Student: One phenylalanine on a target helix catches my eye, because both chains of this antibody reach it. The target is the small ribosomal subunit protein bS6 from an unclassified Hydrogenobaculum, and the sequence may be a single domain of it.

Target sequence: MSSKHYRAQRMYESVVVFKPTLTEDEYNTKLNEVKDFIAKKGGNIVHEEDWGTKNLAYKISGFGHGRYHFFKIFSTNPQLPNDLDFYYKINEDVIRWLNILSKETNEEKVSQ

Starting antibody, heavy-chain and light-chain variable domains: VH: QVQLQQSGPGLVKPSGTLSLTCAVSGASISSIKLLSWVRQSPGRGLEWIGGIFNGGSIHYSPSLKSRVTMSVDQPKNQFSLHLTSVTAADTAVYYCARFGPSDSYWGQGTLVTVSS VL: DIQLTQSPSSLSVSVGDRVTITCRASQAISSFVAWYQQKPGKAPKLLLYAANSLGSGVPSRFSGSGSGTDFTLTISSLQPEDFATYYCQHFNYISFFGGGTKVEIK

Co-folded model of the target and the binder:
């Protein structure tokens, strides 16, 4: 109970790499599905960047390149990175990802 | 679309080994992130047996882990279930399944009866 | 181990009724919870994923809610095709199903 104050507002950064075989329309559809999942898990996307197609240092699932996307996500849900990690792990359109905690406050900023 | 087709014997003797195979079509098994076996006893609910994650990590139901193994045969595009030391309590419909983040595909089910 | 307890185990209901089925975890779990519909002789069909997201092609009369230990499936107005057995599943590296809820015609 006393630790609830510690779980207030956090900023996460999420990099996701999609398989390069998606058409632009398919890519946008799959990206929107990821955004919807983030929102339903209590994430607020405050910034995103399309990093485009980049070569990979080694092949992943038979691919030598992938389509990178970046999110900055504010959330009070401390399970968000674990949920998103598992979502990416079982998502067959995703070939690589990384989720990290980049900022944490000890005060709740729910209305921000 | 990914399709899952099951094969294996429908009758197993007590103390024997239940063995089932699930053939994947419509995709390479190496592109699928999570493959599982699930069973359903007559008049009972669903019971998860285990799952194989992409990259080969395999996780089993704690209640079955001492008797179960699962494996992938990439050249044949198949994955398999082996359950040892079976009793009548293992009589069930067995399903293979592919679980995605927003959908699932299931085999047709195989009734396996454990009987003398 | 996590245990999922569904209630009720069965319902007798009429077309048009609002149906509520609960799934309670023995300890707090992630909201990566799925709901399935199963008709006799068929494999389960996904209805909801991530606690409250509709699966592909699933009618909007189905909805889900919950977090922590308590999760709910609601059918806002039961249709004849909705008589079936419903299961919840917690989905992680190890997975568990609830015991099922049979929804029958009154």
């Amino acid at each position: 109970m006393s630790s609830k104050h510690y779980r207030a507002q956090r900023m996460y950064e999420s990099v996701v790499v999609f398989k390069p075989t998606l058409t632009e329309d398919e890519y946008n559809t799959k990206l929107n599905e990821v955004k919807d999942f983030i929102a339903k898990k209590g994430g607020n996307i405050v910034h995103e960047e399309d990093w485009g197609t980049k070569n990979l240092a080694y092949k992943i699932s038979g691919f030598g390149h992938g389509r990178y996307h970046f999110f900055k996500i504010f959330s009070t849900n401390p399970q968000l990175p674990n949920d998103l990690d598992f979502y990416y792990k079982i998502n067959e359109d995703v070939i690589r990802w990384l989720n990290i905690l980049s900022k944490e406050t000890n005060e709740e900023k729910v209305s921000q | 679309q990914v399709q899952l087709q099951q094969s294996g014997p429908g009758l197993v003797k007590p103390s024997g080994t239940l063995s089932l195979t699930c053939a994947v079509s419509g995709a390479s098994i190496s592109s699928i992130k999570l493959l599982s076996w699930v069973r359903q006893s007559p008049g009972r609910g669903l019971e998860w047996i285990g799952g194989i994650f992409n990259g080969g990590s395999i996780h089993y139901s704690p209640s079955l882990k001492s008797r179960v193994t699962m494996s992938v045969d990439q050249p044949k595009n198949q994955f398999s279930l082996h359950l040892t030391s079976v009793t009548a309590a293992d009589t069930a419909v067995y399903y293979c399944a592919r679980f995605g983040p927003s959908d699932s595909y299931w085999g047709q089910g195989t009734l396996v009866t454990v009987s003398s | 181990d996590i245990q999922l307890t569904q209630s009720p185990s069965s319902l007798s209901v009429s077309v048009g009724d609002r149906v509520t089925i609960t799934c309670r975890a023995s300890q707090a779990i992630s909201s990566f919870v799925a709901w399935y519909q199963q008709k006799p002789g068929k494999a389960p069909k996904l209805l909801l994923y991530a606690a409250n997201s509709l699966g592909s092609g699933v009618p909007s009369r189905f909805s889900g809610s919950g977090s922590g230990t308590d999760f709910t499936l609601t059918i806002s107005s039961l249709q004849p095709e909705d008589f079936a057995t419903y299961y919840c599943q917690h989905f992680n590296y190890i997975s568990f199903f609830g015991g099922g809820t049979k929804v029958e015609i009154k």

Which phenylalanine is it, and what surrounds it?

Tutor: It is Phe86 of the target. In the starting model it touches heavy-chain Phe53 and light-chain Phe32, Phe91 and Tyr93. Ile90 and Lys89 sit nearby on the same helix, and the loop that follows carries Asn91, Glu92 and Val94. A second helix offers Phe37, Lys40 and Lys41. So the surface is greasy in the middle, with charges around it. Residues are counted straight along each chain as shown, not by an antibody numbering scheme. The structures and the outcomes alike are computed, not measured by experiment. Each mutation is tried on the current lead, which is the best design so far.

Student: Start with light-chain Ser31, in the first light-chain loop. Its backbone hydrogen-bonds to target Lys41. In which direction does S31D push binding?

Tutor: Downward, by prediction, so the starting design stays the current lead. Asp31 keeps the backbone hydrogen bond and adds a salt bridge with Lys41, which sounds helpful. But it also brings a negative charge close to the target's Asp83. Repulsion there may cost more than the salt bridge returns.

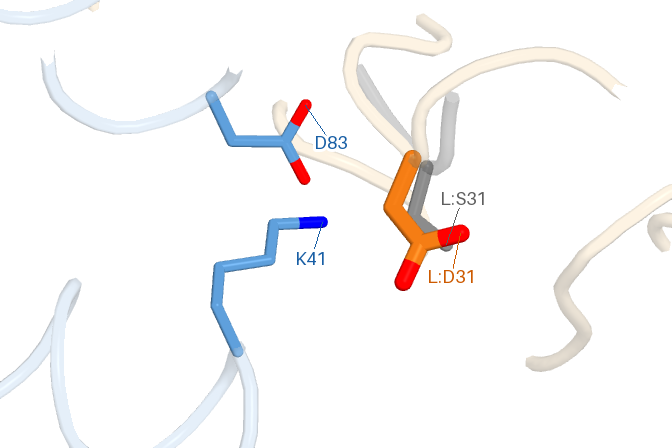
Light-chain S31D beside target Lys41 and Asp83, with the old side chain in gray, the new one in orange and the target's residues in blue. Here and below, any dashes link polar atoms that lie close in one sampled model; some don't hold up in repeat predictions, and the text doesn't count them.

Student: Threonine carries no charge. Would the S31T variant in the light chain hurt the binder's grip on the target?

Tutor: Yes, it is predicted to weaken binding, and the current lead is unchanged. Thr31 still touches Lys41, but its side chain now makes the hydrogen bond that the serine's backbone made. Elsewhere, heavy-chain Phe53 and light-chain Phe32 both lose contact with Ile90. Charge can't be the reason this time. Perhaps the extra bulk disturbs the neighbours, since threonine and aspartate are both larger than serine.

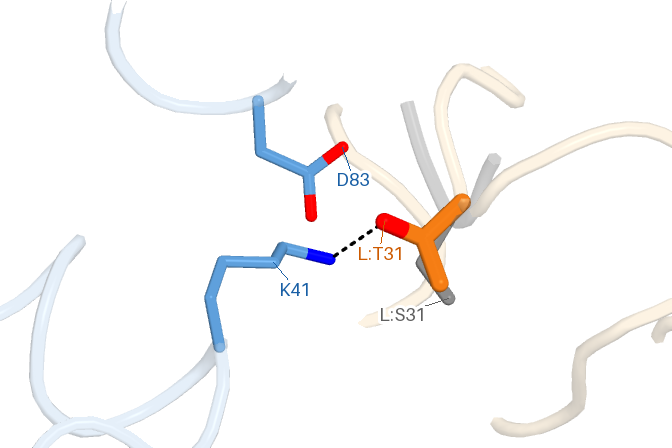
Light-chain S31T beside target Lys41 and Asp83.

Student: Now the third light-chain loop, where Tyr93 lies against target Phe86 and Lys89. Say we engineer Y93D into the light chain. Gain, loss, or no real change in binding?

Tutor: A predicted gain, so Y93D is carried forward into the current lead. The aromatic contacts with Phe86 and Lys89 give way to a salt bridge between Asp93 and Lys89. The likely reason is charge: an acid answers a lysine more directly than tyrosine does. Light-chain Ser31 also gains a backbone hydrogen bond to Asp83, and Phe32 now touches Tyr87.

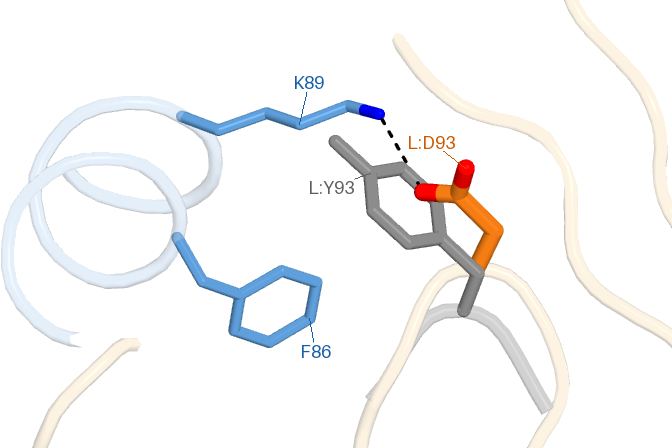
Light-chain Y93D beside target Phe86 and Lys89.

Student: Light-chain Phe32 now touches four target residues: Phe37, Phe86, Tyr87 and Ile90. True or false: F32G makes the design a weaker binder of the target?

Tutor: True, it is predicted to become weaker, and the current lead stands. Glycine has no side chain, so all four contacts vanish. Heavy-chain Phe53 also loses Phe86. Light-chain Ser31 picks up a hydrogen bond to Asp83, but that doesn't make up the difference. The simplest inference is that this greasy patch needs something greasy to cover it.

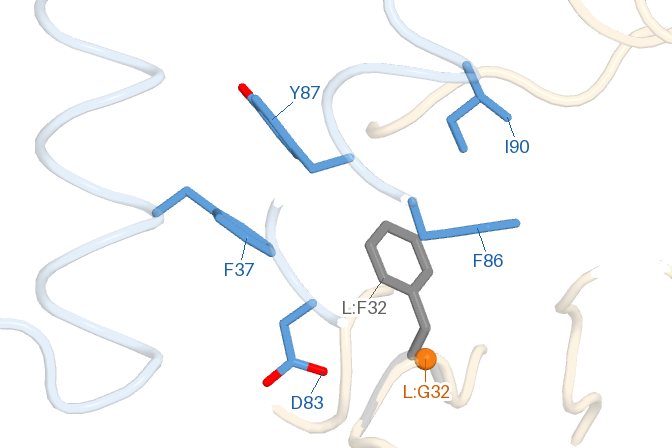
Light-chain F32G beside target Phe37, Asp83, Phe86, Tyr87 and Ile90.

Student: Over to the second heavy-chain loop. Phe53 there sits against target Phe86, Lys89 and Ile90. What's F53W likely to do to binding?

Tutor: Likely enhance it, according to the model, so F53W joins Y93D in the current lead. Trp53 touches the same three residues as the phenylalanine did. What changes is next door: the side chain of heavy-chain Lys33 gains hydrogen bonds to the target's backbone at Tyr88, Lys89 and Asn91. Light-chain Phe32 gives up Phe37 and Ile90 in return. Tryptophan's larger aromatic surface probably suits this spot, and it may help settle Lys33 too.

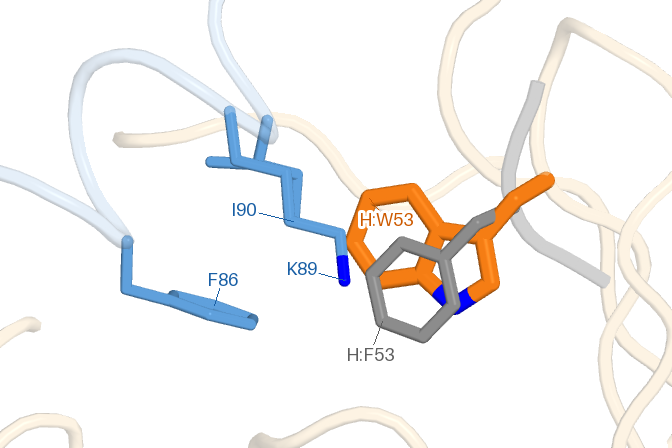
Heavy-chain F53W beside target Phe86, Lys89 and Ile90.

Student: In the third heavy-chain loop, Arg98 forms a salt bridge with target Glu92. Does R98E favour binding or disfavour it?

Tutor: It strongly disfavours it: the predicted drop is large, and the current lead is kept. Glu98 loses the salt bridge and has no steady contact of its own. Heavy-chain Ile32 also lets go of Glu92, and so does the backbone of Lys33. Putting a negative charge opposite a negative charge is the likely cause.

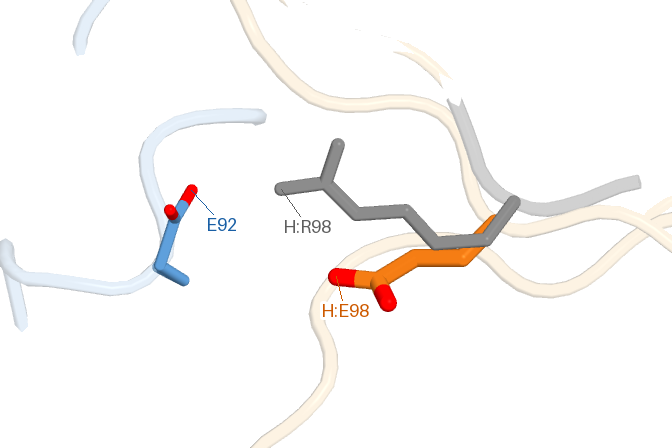
Heavy-chain R98E beside target Glu92.

Student: Light-chain Ala50, in the second loop, touches Phe37, and its backbone hydrogen-bonds to Lys41. In which direction does A50S push binding?

Tutor: Nowhere; it is predicted to stay about level, so the current lead keeps its alanine. Ser50 holds both old contacts and adds a side-chain hydrogen bond to Lys41. Meanwhile heavy-chain Leu34 loses its contact with Ile90. The two may offset each other, though the contacts can't prove it.

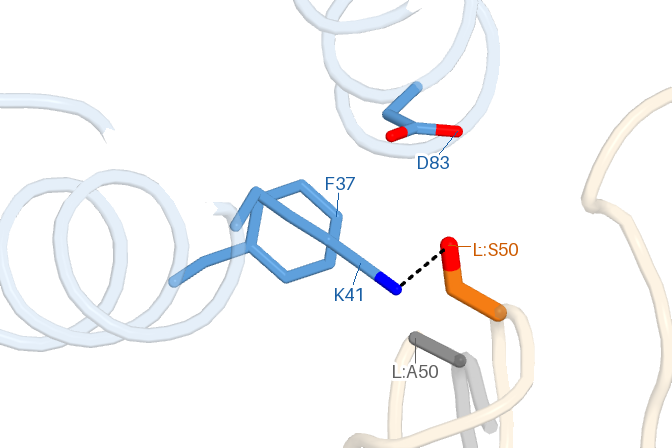
Light-chain A50S beside target Phe37, Lys41 and Asp83.

Student: Light-chain Phe91 is in the third loop, and in the current lead it touches only Phe86. Would the F91L variant hurt the binder's grip on the target?

Tutor: No, it is predicted to improve it, so F91L is carried forward with Y93D and F53W. Leu91 keeps Phe86 and also reaches Ile90, while light-chain Phe32 regains Phe37. A smaller, non-aromatic greasy side chain seems to fit better here, perhaps by leaving its neighbours more room.

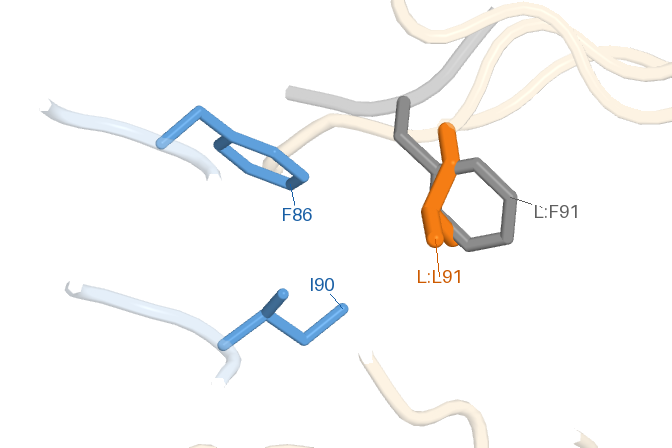
Light-chain F91L beside target Phe86 and Ile90.

Student: Back to heavy-chain Arg98 and its salt bridge with Glu92. Say we engineer R98K, which keeps the positive charge. Gain, loss, or no real change in binding?

Tutor: No real change is predicted, and the current lead retains arginine. Lys98 makes the same salt bridge with Glu92. Two nearby contacts drop out, Ile32 with Glu92 and Lys33 with Lys89, without a visible cost. Set beside R98E, this suggests that the positive charge matters more than which residue carries it.

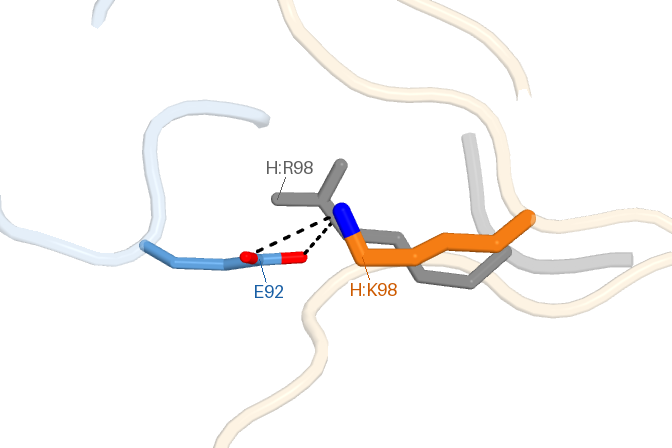
Heavy-chain R98K beside target Glu92.

Student: Light-chain Leu91 touches Phe86 and Ile90. True or false: L91M makes the design a weaker binder of the target?

Tutor: False; its predicted binding barely shifts, and leucine stays in the current lead. Met91 still touches Phe86 but loses Ile90. So the Ile90 contact is probably not what decides matters at this position. Either flexible, greasy side chain appears to serve.

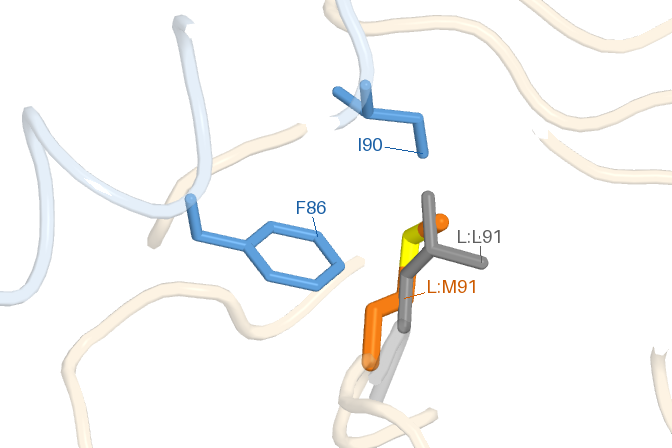
Light-chain L91M beside target Phe86 and Ile90.

Student: What if heavy-chain Trp53 goes back to phenylalanine, now that the light chain has changed around it? What's W53F likely to do to binding?

Tutor: Likely diminish it, by the model's reckoning, so tryptophan stays in the current lead. Phe53 keeps Phe86 and Lys89 but drops Ile90. Lys33 loses its hydrogen bonds to the backbone of Tyr88 and Lys89, along with its contact with the Lys89 side of the helix. Tryptophan beats phenylalanine in both backgrounds, which fits the idea that the larger aromatic ring is the better match.

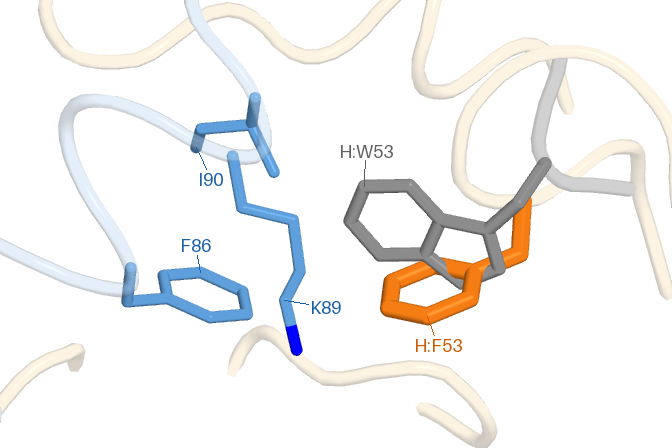
Heavy-chain W53F beside target Phe86, Lys89 and Ile90.

Student: Heavy-chain Ser31, in the first loop, is only just within reach of Glu92. Does S31G favour binding or disfavour it?

Tutor: Neither, it seems: the prediction is about the same, and the current lead keeps serine. Gly31 is equally marginal to Glu92, and no other contact changes. A side chain that does so little at the interface probably has little to lose.

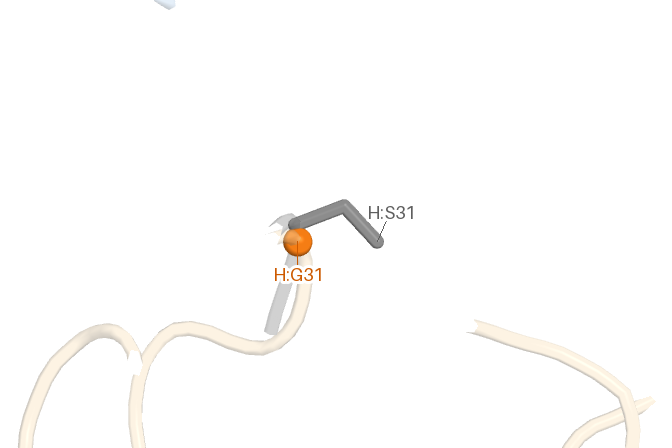
Heavy-chain S31G, with no target residue close enough to be drawn.

Student: Light-chain Asp93 holds Lys89 through a salt bridge. In which direction does D93E push binding?

Tutor: Nowhere; it is predicted to hold level, and the current lead keeps aspartate. Glu93 makes the same salt bridge with Lys89. Heavy-chain Lys33 loses its hydrogen bond to the backbone of Tyr88 and its contact with Lys89, yet the outcome hardly moves. The acid's charge seems to count for more than its length.

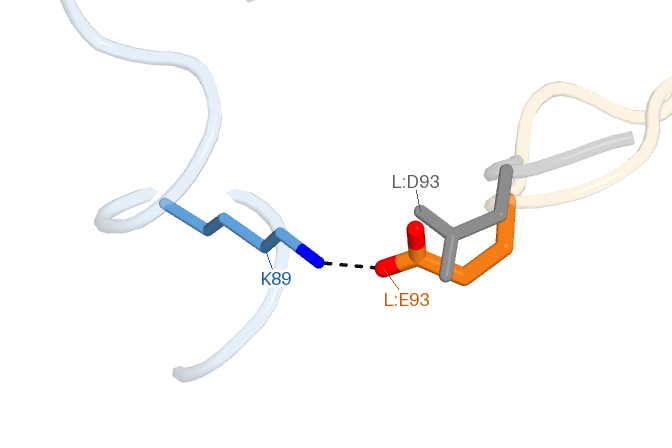
Light-chain D93E beside target Lys89.

Student: Heavy-chain Pro101, in the third loop, touches Tyr87, Ile90 and Asn91. Would the P101F variant hurt the binder's grip on the target?

Tutor: No, binding is predicted to hold steady, so proline remains in the current lead. Phe101 keeps Tyr87 and Ile90 and swaps Asn91 for Phe37. Around it, light-chain Phe32 gains Asp83 and Ser53 gains a hydrogen bond to Lys40. Against that, heavy-chain Ile32 loses Glu92, and the backbones of light-chain Ser31 and Ala50 lose their hydrogen bonds to Asp83 and Lys41. Those gains and losses may cancel, but the contacts don't show how.

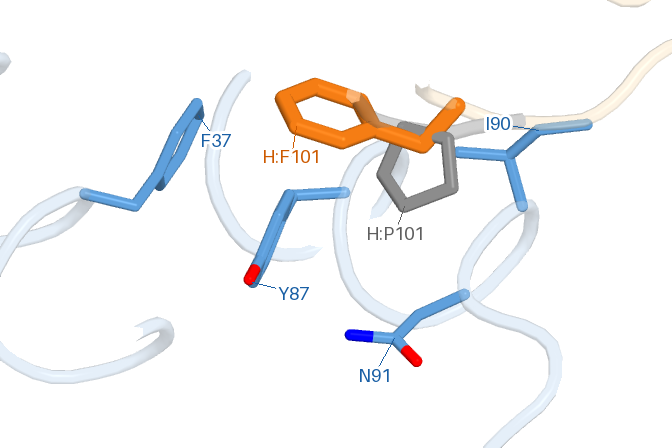
Heavy-chain P101F beside target Phe37, Tyr87, Ile90 and Asn91.

Student: Return to heavy-chain Trp53, against Phe86, Lys89 and Ile90. Say we engineer W53V. Gain, loss, or no real change in binding?

Tutor: A predicted loss, and the current lead is unchanged. Val53 is greasy but small, and it keeps only a marginal contact with Lys89. Lys33 loses its hydrogen bonds to the backbone of Tyr88 and Lys89, and Ile32 loses Glu92. Too little surface is the probable reason.

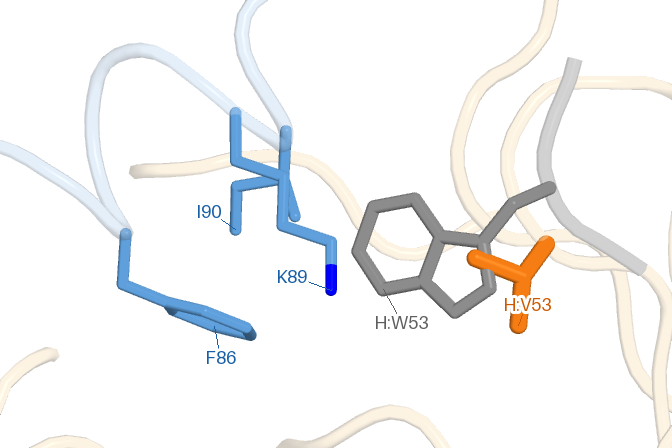
Heavy-chain W53V beside target Phe86, Lys89 and Ile90.

Student: Leucine is larger than valine. True or false: W53L makes the design a weaker binder of the target?

Tutor: True, it is predicted to become weaker, so Trp53 stays. Leu53 also grazes Lys89 and reaches neither Phe86 nor Ile90. The same Lys33 and Ile32 contacts are lost as with valine. Being greasy doesn't seem to be enough here; a broad aromatic side chain appears to be what the spot rewards.

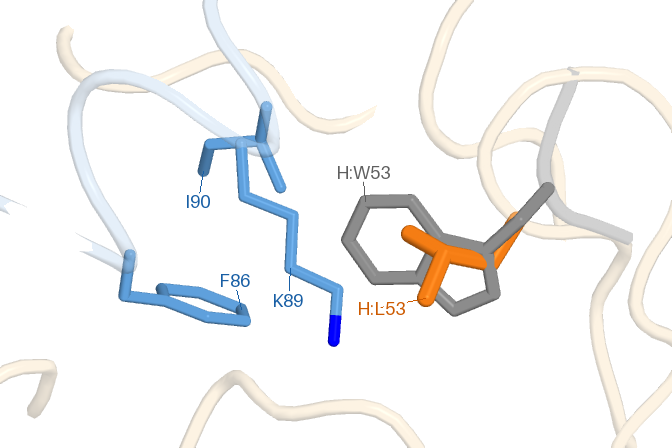
Heavy-chain W53L beside target Phe86, Lys89 and Ile90.

Student: Light-chain Asn92 lies between Leu91 and Asp93 but only skims Phe86. What's N92M likely to do to binding?

Tutor: Likely nothing, as far as the model can tell, and the current lead keeps asparagine. Met92 is greasier, yet it skims Phe86 just as lightly, and no other contact changes. Greasiness probably helps only where the side chain really meets the target.

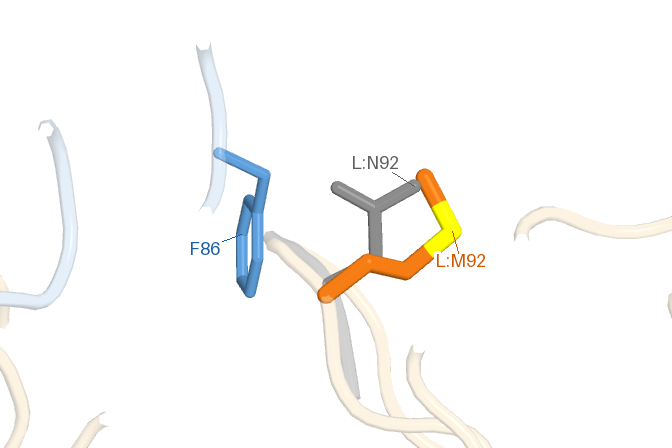
Light-chain N92M beside target Phe86.

Student: Heavy-chain Leu34, in the first loop, rests against Ile90. Does L34K favour binding or disfavour it?

Tutor: It disfavours it, by prediction, and the current lead stands. Lys34 has no steady contact with the target. Its neighbour Lys33 also loses the hydrogen bond to the backbone of Tyr88 and its contact with Lys89. A charged side chain is likely a poor partner for greasy Ile90.

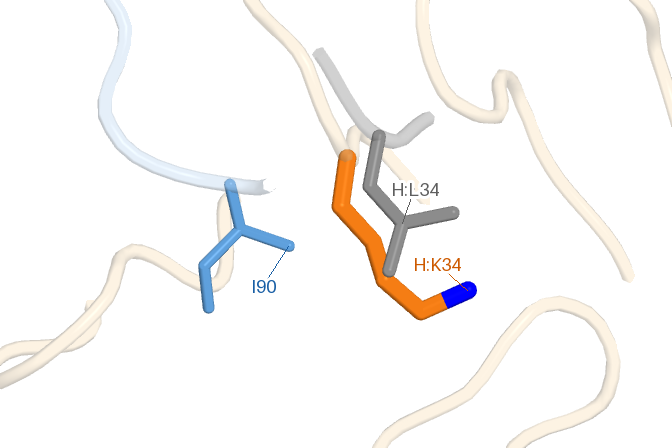
Heavy-chain L34K beside target Ile90.

Student: So which design comes out best overall, and how does it differ from the start?

Tutor: The best is the current lead, with three mutations: F53W in the heavy chain, and Y93D and F91L in the light chain. It is predicted to be far better than the starting design, and its modelled interface is a confident one. Whether it really binds is unknown.

Final antibody, heavy-chain and light-chain variable domains: VH: QVQLQQSGPGLVKPSGTLSLTCAVSGASISSIKLLSWVRQSPGRGLEWIGGIWNGGSIHYSPSLKSRVTMSVDQPKNQFSLHLTSVTAADTAVYYCARFGPSDSYWGQGTLVTVSS VL: DIQLTQSPSSLSVSVGDRVTITCRASQAISSFVAWYQQKPGKAPKLLLYAANSLGSGVPSRFSGSGSGTDFTLTISSLQPEDFATYYCQHLNDISFFGGGTKVEIK

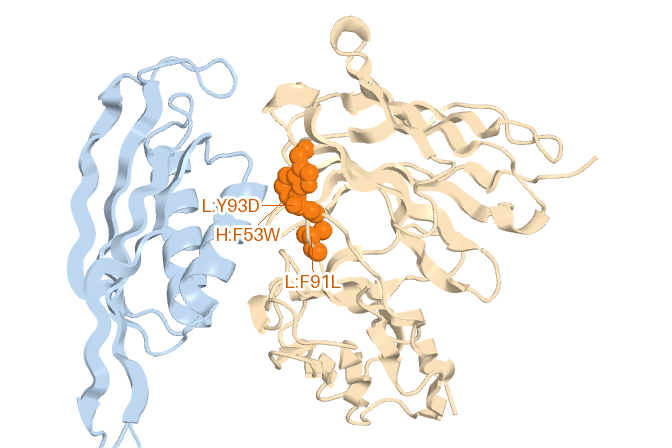
The whole final complex, with the target in pale blue, the binder in pale orange and the side chains that differ from the start as orange spheres.

Student: What does this target want from a binder, then?

Tutor: The predictions favour a greasy centre ringed by matching charges. Over Phe86, Lys89 and Ile90, they favour tryptophan at heavy-chain 53; phenylalanine, valine and leucine all fare worse. At light-chain 91, leucine or methionine looks suitable, and leucine is preferred to phenylalanine. Light-chain Phe32 should keep its side chain, though only glycine was tried in its place. Heavy-chain Leu34 covers Ile90, and a lysine there is disfavoured.

Student: And the charges?

Tutor: Opposite Glu92, heavy-chain 98 wants a positive charge, from arginine or lysine, and glutamate there is the worst change of all. Opposite Lys89, light-chain 93 wants an acid, either aspartate or glutamate. But an acid isn't welcome beside every lysine: at light-chain 31, near both Lys41 and Asp83, serine is preferred to aspartate and to threonine. Heavy-chain Lys33 makes many modelled hydrogen bonds to the target's backbone, so it looks worth protecting, although it was never mutated itself.

Student: Where is there freedom?

Tutor: Heavy-chain 31 and light-chain 92 sit at the margin, and the single swaps tried there change little. Heavy-chain 101 accepts phenylalanine for proline, and light-chain 50 accepts serine for alanine, with no predicted benefit. What the predictions advise against is a like charge facing Glu92, a small or merely aliphatic side chain at heavy-chain 53, and counting contacts as if each were a guaranteed gain.